User: The target is the bacterial sulfur carrier protein ThiS.

Target sequence: MMQITVNGTVTKIPENLSMTELLEQLDLLGKRLAVEVNAELVPRSRFDEHRLAVDDQVEIIHAVGGG

Starting antibody Fv: VH: EVQLVQSGAEVKKPGASVKVSCKASGYFFTLFNMHWVRQAPGQGLEWIGGIQIILGKPIYRRKFQGRVTMTADTSTSTVYMELSSLRSEDTAVYYCARGEHNALDYWGQGTLVTVSS VL: DVQVTQSPSSLSASVGDRVTITCRSSQSTYDDYYDNRFSWYLHKPGKAPQLLIYEASTRASGVPDRFSGSGSGTDFTLTISSLQPEDFATYYCMQKDDDLATFGQGTKVEIK

Predicted structure:
């Protein structure tokens, strides 16, 4: 288990977890949302390959009306 | 060793409110959603709503919109459900249940809420 | 709102029987990524419900292999291949659609 922060809340996740797997765990996969890791946008096309790392600062922003 | 422990039985009069607690242990609380399900006597399971704890975002079945409030306290790993303007048909056993894989994998022991005059 | 119709509402069976319970949803899973957002539960009086099957066909931890789930789209089935004395209970399916969840009406499995 490794530690990350999601929307300001510290949590622990399995090692080598992808962004897709994190969003699936949180029941957010398929939602209209934006994800930033360490203040950099992670585009949806990269979710499957993006691996989370210890102390990552993840911000999940539920988009309302976007294009 | 996932455990969901709910507050004790409640007896209320019509028009009152009830607040049921569900304390979680044995897992990382914010990684999971929490749901509330009830069963009235002689009836099936009825989903009331859920809360996405990491976002602090509750979602309610339309039938309960306006009467139910779900909140989470991450410092105590506890979820609350408050149901207001109680009616006799709200008499039921209320369960909290943890969301995983689009299913409800662990359940609290249930809290009987009785609404009678 | 999604409607989930479960059948039969009750059945009588003997130990050793094969039991089949079906659920039909009024609409398919909305998100292609989650097209099997169906689960099955066992419920006995005085106890909390118990998850049996998630994602339509995956058994939950500790659930005996006599329980199996199948189906996709709008039609889903729970099968108990050889009914045991502890299996007399009420069974529910549940569909999750977006953030909402809907239970079927339940199927009571009674001893014959």

Model: All structures and binding effects here are computed predictions, not measurements.

User: Numbering each chain sequentially, what does the first trial, VH I54L with VL D32E, do?

Model: The pair is predicted to be neutral, so the starting design remains the reference, the best so far. Like isoleucine, VH Leu54 in CDR-H2 lies against ThiS Val6, Thr9 and Leu26, and it adds Thr11. This patch seems to accept either similarly sized aliphatic residue. VL position 32 makes no lasting contact either way.

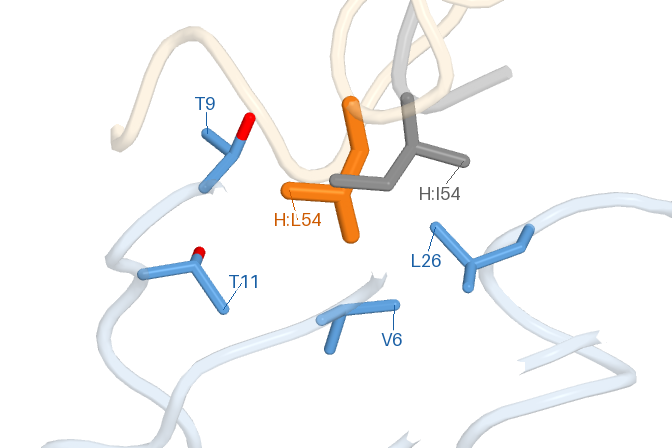
VH I54L beside ThiS Val6, Thr9, Thr11 and Leu26, with the old side chain gray, the new one orange and target residues blue. Here and below, any dashes link polar atoms that lie close in one sampled model; some don't hold up in repeat predictions, and the text doesn't count them.

User: What about VH E100L with VL T29V?

Model: Predicted affinity is essentially unchanged, and the reference stays. In CDR-H3, VH Leu100 rests against ThiS Gln25, which the glutamate only grazes, while VL position 29 stays uninvolved. VH Phe28 gains packing and VH Thr30 loses some, so the changes may offset each other.

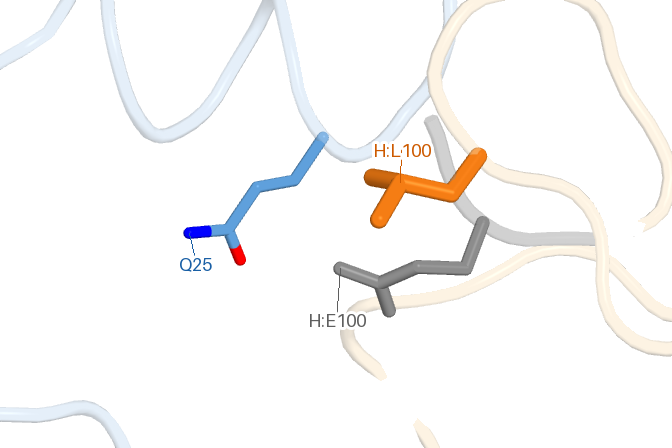
VH E100L beside ThiS Gln25.

User: And VH K57E with VL D32E?

Model: Predicted affinity increases, making this the new reference. VH Lys57 in CDR-H2 hardly reaches ThiS His62, whereas glutamate hydrogen-bonds to it. VL Glu32 still has no stable contact. VH Gln52 also gains a hydrogen bond to the ThiS Leu26 backbone, but that bond and VL D32E both appear in the neutral first trial. This points toward VH Glu57, without isolating it.

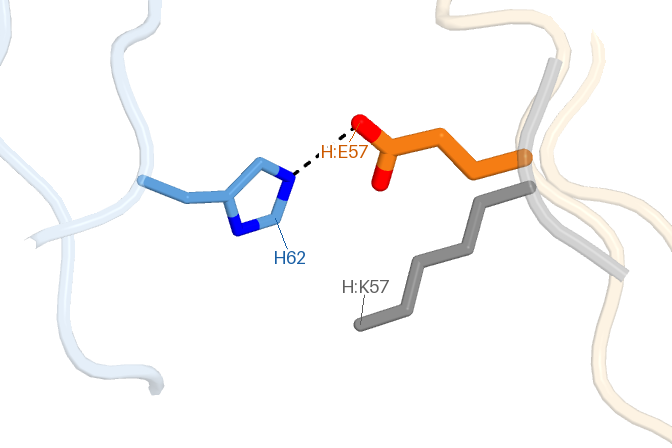
VH K57E beside ThiS His62.

User: How does VH L31Q/E57T/N102L with VL D99A fare?

Model: It is far inferior by the score. In the reference, VH Leu31 sits against ThiS Gln25, VH Glu57 bonds to ThiS His62, VH Asn102 skims ThiS Asp27, and VL Asp99 forms a salt bridge with ThiS Lys31. The variant cannot be placed reliably, so its contacts are unknown and no single mutation takes the blame.

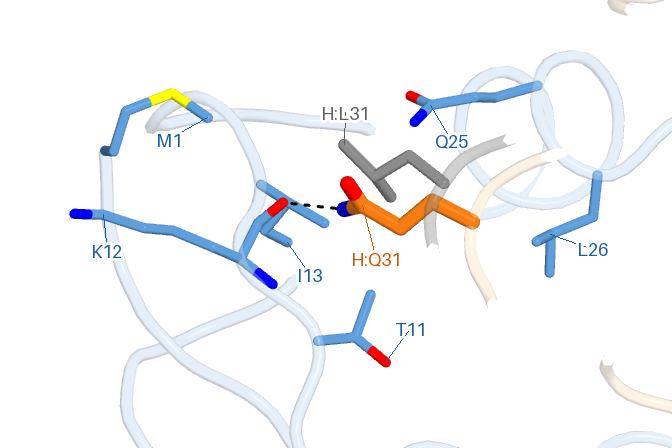
VH L31Q with ThiS residues including Ile13, Gln25 and Leu26.

User: What happens with VL K96R/D99E?

Model: The modelled interaction is about as strong, leaving the reference in place. In CDR-L3, VL Arg96 preserves the positive charge and the salt bridge to ThiS Asp27. The longer VL Glu99 only brushes ThiS Lys31, suggesting that the aspartate's salt bridge is dispensable here.

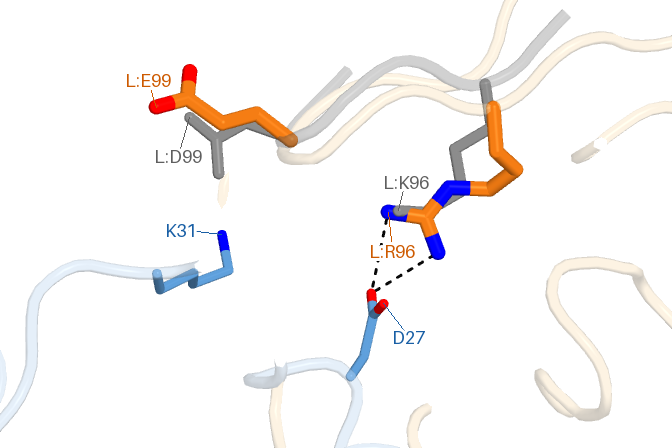
VL K96R/D99E beside ThiS Asp27 and Lys31.

User: And VH L55M with VL Y34F/K96G/D98M?

Model: Predicted affinity decreases sharply. VL Phe34 lacks the tyrosine's hydrogen bond to ThiS Asp27, and VL Gly96 loses the salt bridge to that same residue. VL Met98 gives up a backbone hydrogen bond to ThiS Lys31. VH Met55 keeps ThiS Leu28 but trades Asn7 for Ile60, Ile61 and His62. Stripping partners from the target's carboxylate is a plausible cost, though the mutations are not separated.

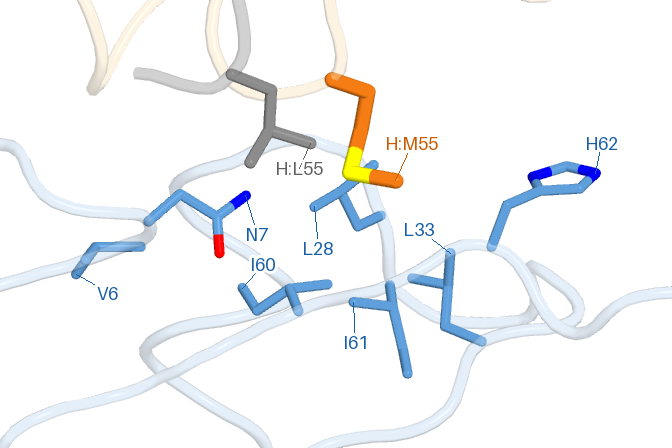
VH L55M with ThiS residues including Leu28, Ile60, Ile61 and His62.

User: What does VH T30Y with VL Y33R do?

Model: It is predicted to be deleterious. VH Tyr30 in CDR-H1 leans on ThiS Thr9 but loses threonine's hydrogen bond to ThiS Thr11. In CDR-L1, VL Tyr33 covers ThiS Leu29 and Gly30. Arginine keeps only the leucine, also bonding to its backbone, and brings positive charge near ThiS Arg44. Repulsion or the lost contacts could be responsible.

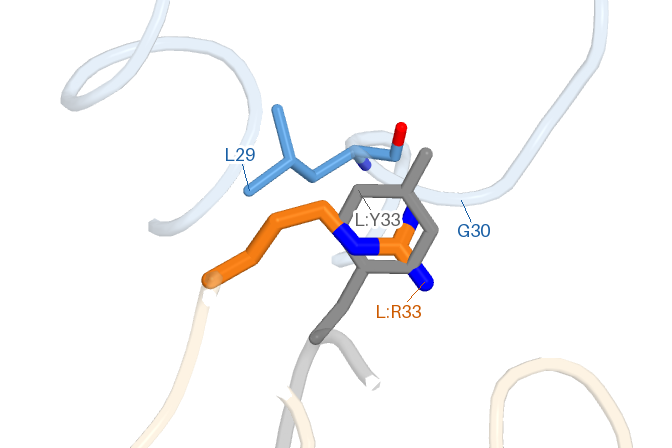
VL Y33R beside ThiS Leu29 and Gly30.

User: How about VH Q52G/N102F with VL D98S/D99T?

Model: The modelled interaction gets much weaker. The mutations replace VH Gln52, which bonds to the ThiS Leu26 backbone, VH Asn102 near ThiS Asp27, and the VL aspartates that engage ThiS Lys31. Losing polar contacts may matter, but no trustworthy arrangement emerges to confirm it.

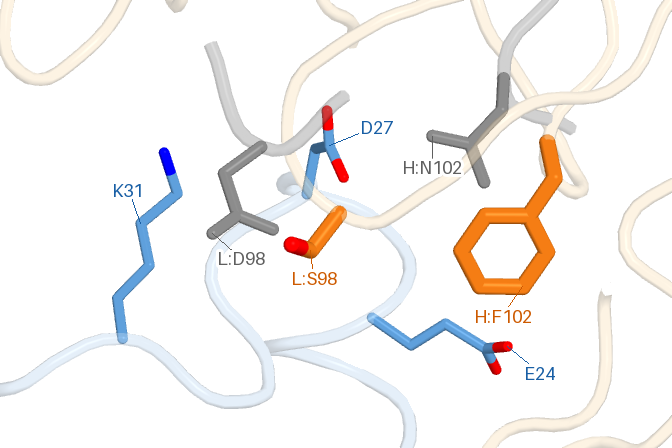
VL D98S and VH N102F with ThiS Glu24, Asp27 and Lys31.

User: And VL D98Y/D99E?

Model: This is roughly level by the score and is not carried forward. VL Tyr98 exchanges a backbone hydrogen bond to ThiS Lys31 for packing against ThiS Gly30, and VL Glu99 again loses the salt bridge. This part of CDR-L3 appears fairly tolerant.

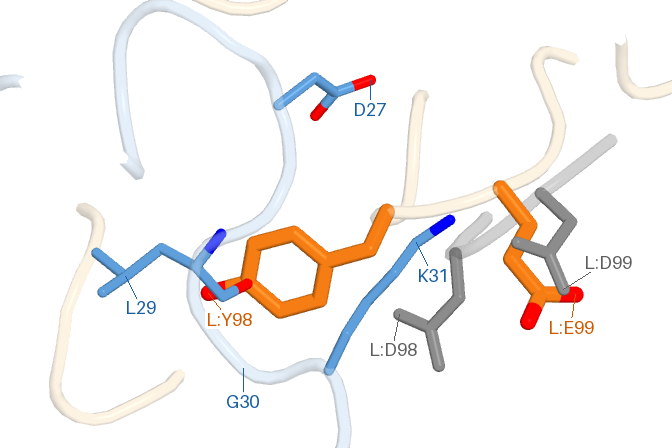
VL D98Y/D99E with ThiS Asp27, Leu29, Gly30 and Lys31.

User: What comes of VH F32S with VL Y33H?

Model: Predicted affinity decreases. VH Ser32 loses phenylalanine's light touch on ThiS Gln25, and neighbouring VH Leu31 loses its backbone hydrogen bond to that residue. VL His33 still covers ThiS Leu29 and Gly30. The phenyl ring may help position CDR-H1, although a cost from histidine cannot be excluded.

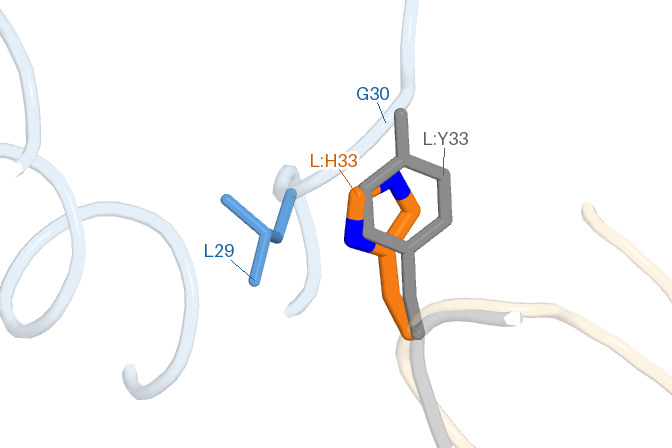
VL Y33H beside ThiS Leu29 and Gly30.

User: What about VH F28S/L31Q?

Model: It is predicted to be strongly deleterious. In the reference, VH Phe28 lies across ThiS Met1 and Lys12, and VH Leu31 meets ThiS Gln25. Polar replacements probably remove useful nonpolar surface from CDR-H1, but the complex is too uncertain to show new contacts.

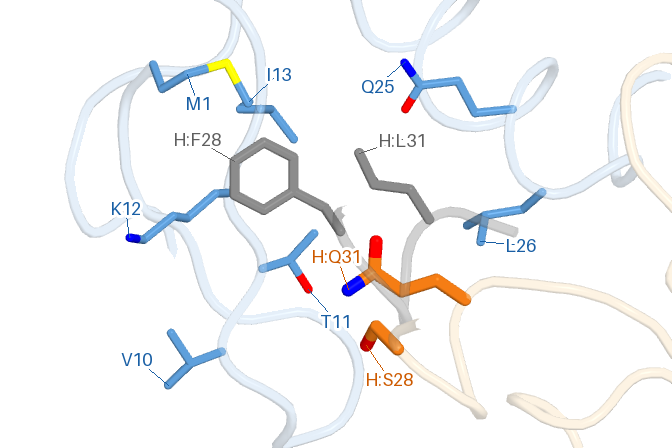
VH F28S/L31Q with ThiS residues including Met1, Lys12, Ile13 and Gln25.

User: And VH I54W/L55M?

Model: Predicted affinity decreases greatly. VH Trp54 keeps ThiS Val6 and Leu26 and spreads onto Asn7, Leu28 and Ile60. VH Met55 leaves ThiS Asn7 and Leu28 and merely grazes His62. The VH Gln52 hydrogen bond and the salt bridges of VL Lys96 and Asp99 disappear. The bulky ring may shift the binder, gaining local packing at the expense of polar contacts elsewhere, though methionine could contribute.

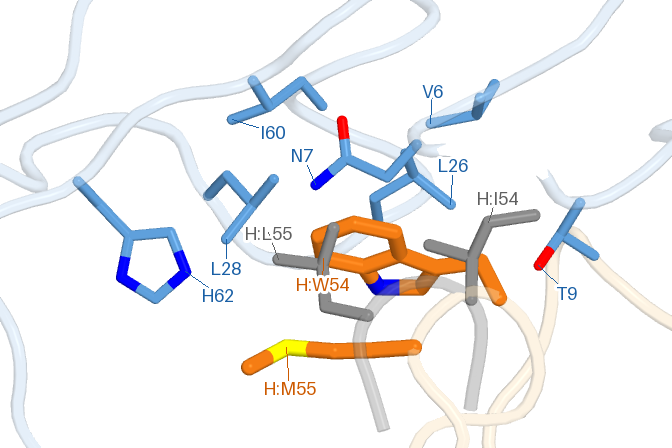
VH I54W/L55M with ThiS residues including Val6, Asn7, Leu26, Leu28 and His62.

User: How does VH F28R/L31S compare?

Model: By the score, it is far inferior to the reference. A charged side chain replaces the ring against ThiS Met1 and Lys12, and a small polar one replaces the leucine against ThiS Gln25. No dependable binding geometry results, but the outcome again suggests that at least one of these positions needs hydrophobic bulk.

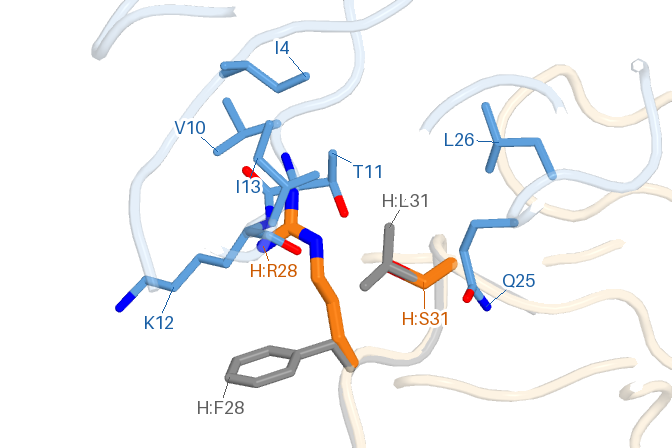
VH F28R/L31S laid onto the reference pose, with ThiS residues including Lys12, Ile13 and Gln25.

User: What does VH T30Q/I54L/E100L/H101K do?

Model: The modelled interaction gets stronger, and this becomes the reference. VH Gln30 swaps threonine's hydrogen bond to ThiS Thr11 for one to the target's Val10 backbone, while resting on Thr11. VH Leu54 retains isoleucine's contacts, and VH Leu100 packs against ThiS Gln25 instead of hydrogen-bonding to it. VH Lys101 reaches ThiS Glu24, where positive charge should suit, whereas histidine has no lasting contact. Since VH I54L and E100L appear in neutral trials, the other mutations may matter more, but none is isolated.

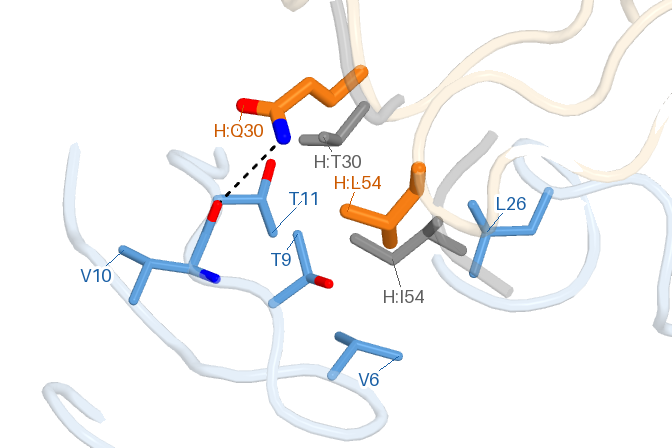
VH T30Q/I54L with ThiS Val6, Thr9, Val10, Thr11 and Leu26.

User: And VL R37K/A101L?

Model: The pair is predicted to be beneficial and joins the reference. Neither VL position 37 in CDR-L1 nor 101 in CDR-L3 holds a target contact, before or after. Elsewhere, VL Tyr34 gains a hydrogen bond to ThiS Glu24, but VL Asp98 loses its backbone bond to ThiS Lys31 and VL Asp99 approaches the like-charged ThiS Asp27. These contacts do not clearly explain the gain.

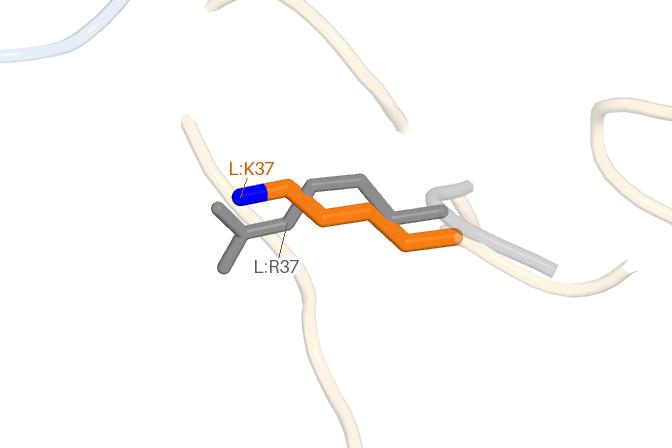
VL R37K, with no ThiS residue close enough to be drawn.

User: Which design is best overall?

Model: The one carrying VH T30Q/I54L/K57E/E100L/H101K and VL D32E/R37K/A101L, which is far superior to the start by the score and has a confidently modelled interface.

Final sequence: VH: EVQLVQSGAEVKKPGASVKVSCKASGYFFQLFNMHWVRQAPGQGLEWIGGIQILLGEPIYRRKFQGRVTMTADTSTSTVYMELSSLRSEDTAVYYCARGLKNALDYWGQGTLVTVSS VL: DVQVTQSPSSLSASVGDRVTITCRSSQSTYDEYYDNKFSWYLHKPGKAPQLLIYEASTRASGVPDRFSGSGSGTDFTLTISSLQPEDFATYYCMQKDDDLLTFGQGTKVEIK

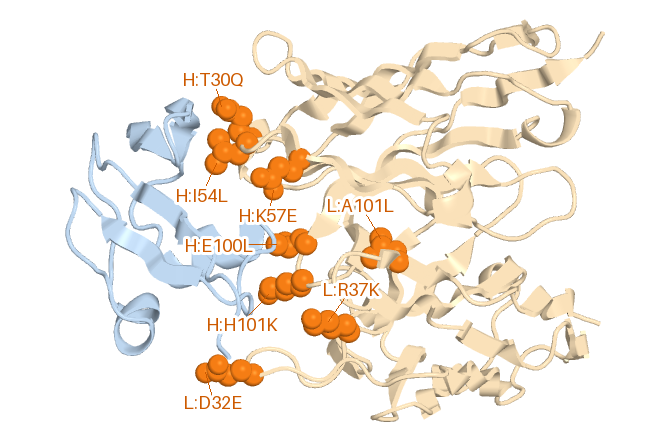
The final complex, with ThiS pale blue, the binder pale orange and side chains that differ from the start as orange spheres.

User: What does this target want from a binder?

Model: The predictions favor hydrophobic VH Phe28, Leu31 and Phe32 against the ThiS surface around Met1, Ile13 and Gln25, and leucine or isoleucine at VH 54 against ThiS Val6 and Leu26. Polar partners complete the fit: VH Gln30 and Gln52 for the target's backbone, VH Lys101 and VL Tyr34 for ThiS Glu24, and lysine or arginine at VL 96 for ThiS Asp27. Aromatic VL Tyr33 covers ThiS Leu29 and Gly30. VH Glu57 accompanies a gain, although its bond to ThiS His62 is not among the final contacts.

Judging from combined mutations, the predictions disfavor polar replacements for the CDR-H1 hydrophobic residues, tryptophan at VH 54, arginine at VL 33 near ThiS Arg44, and removing the partners of ThiS Asp27.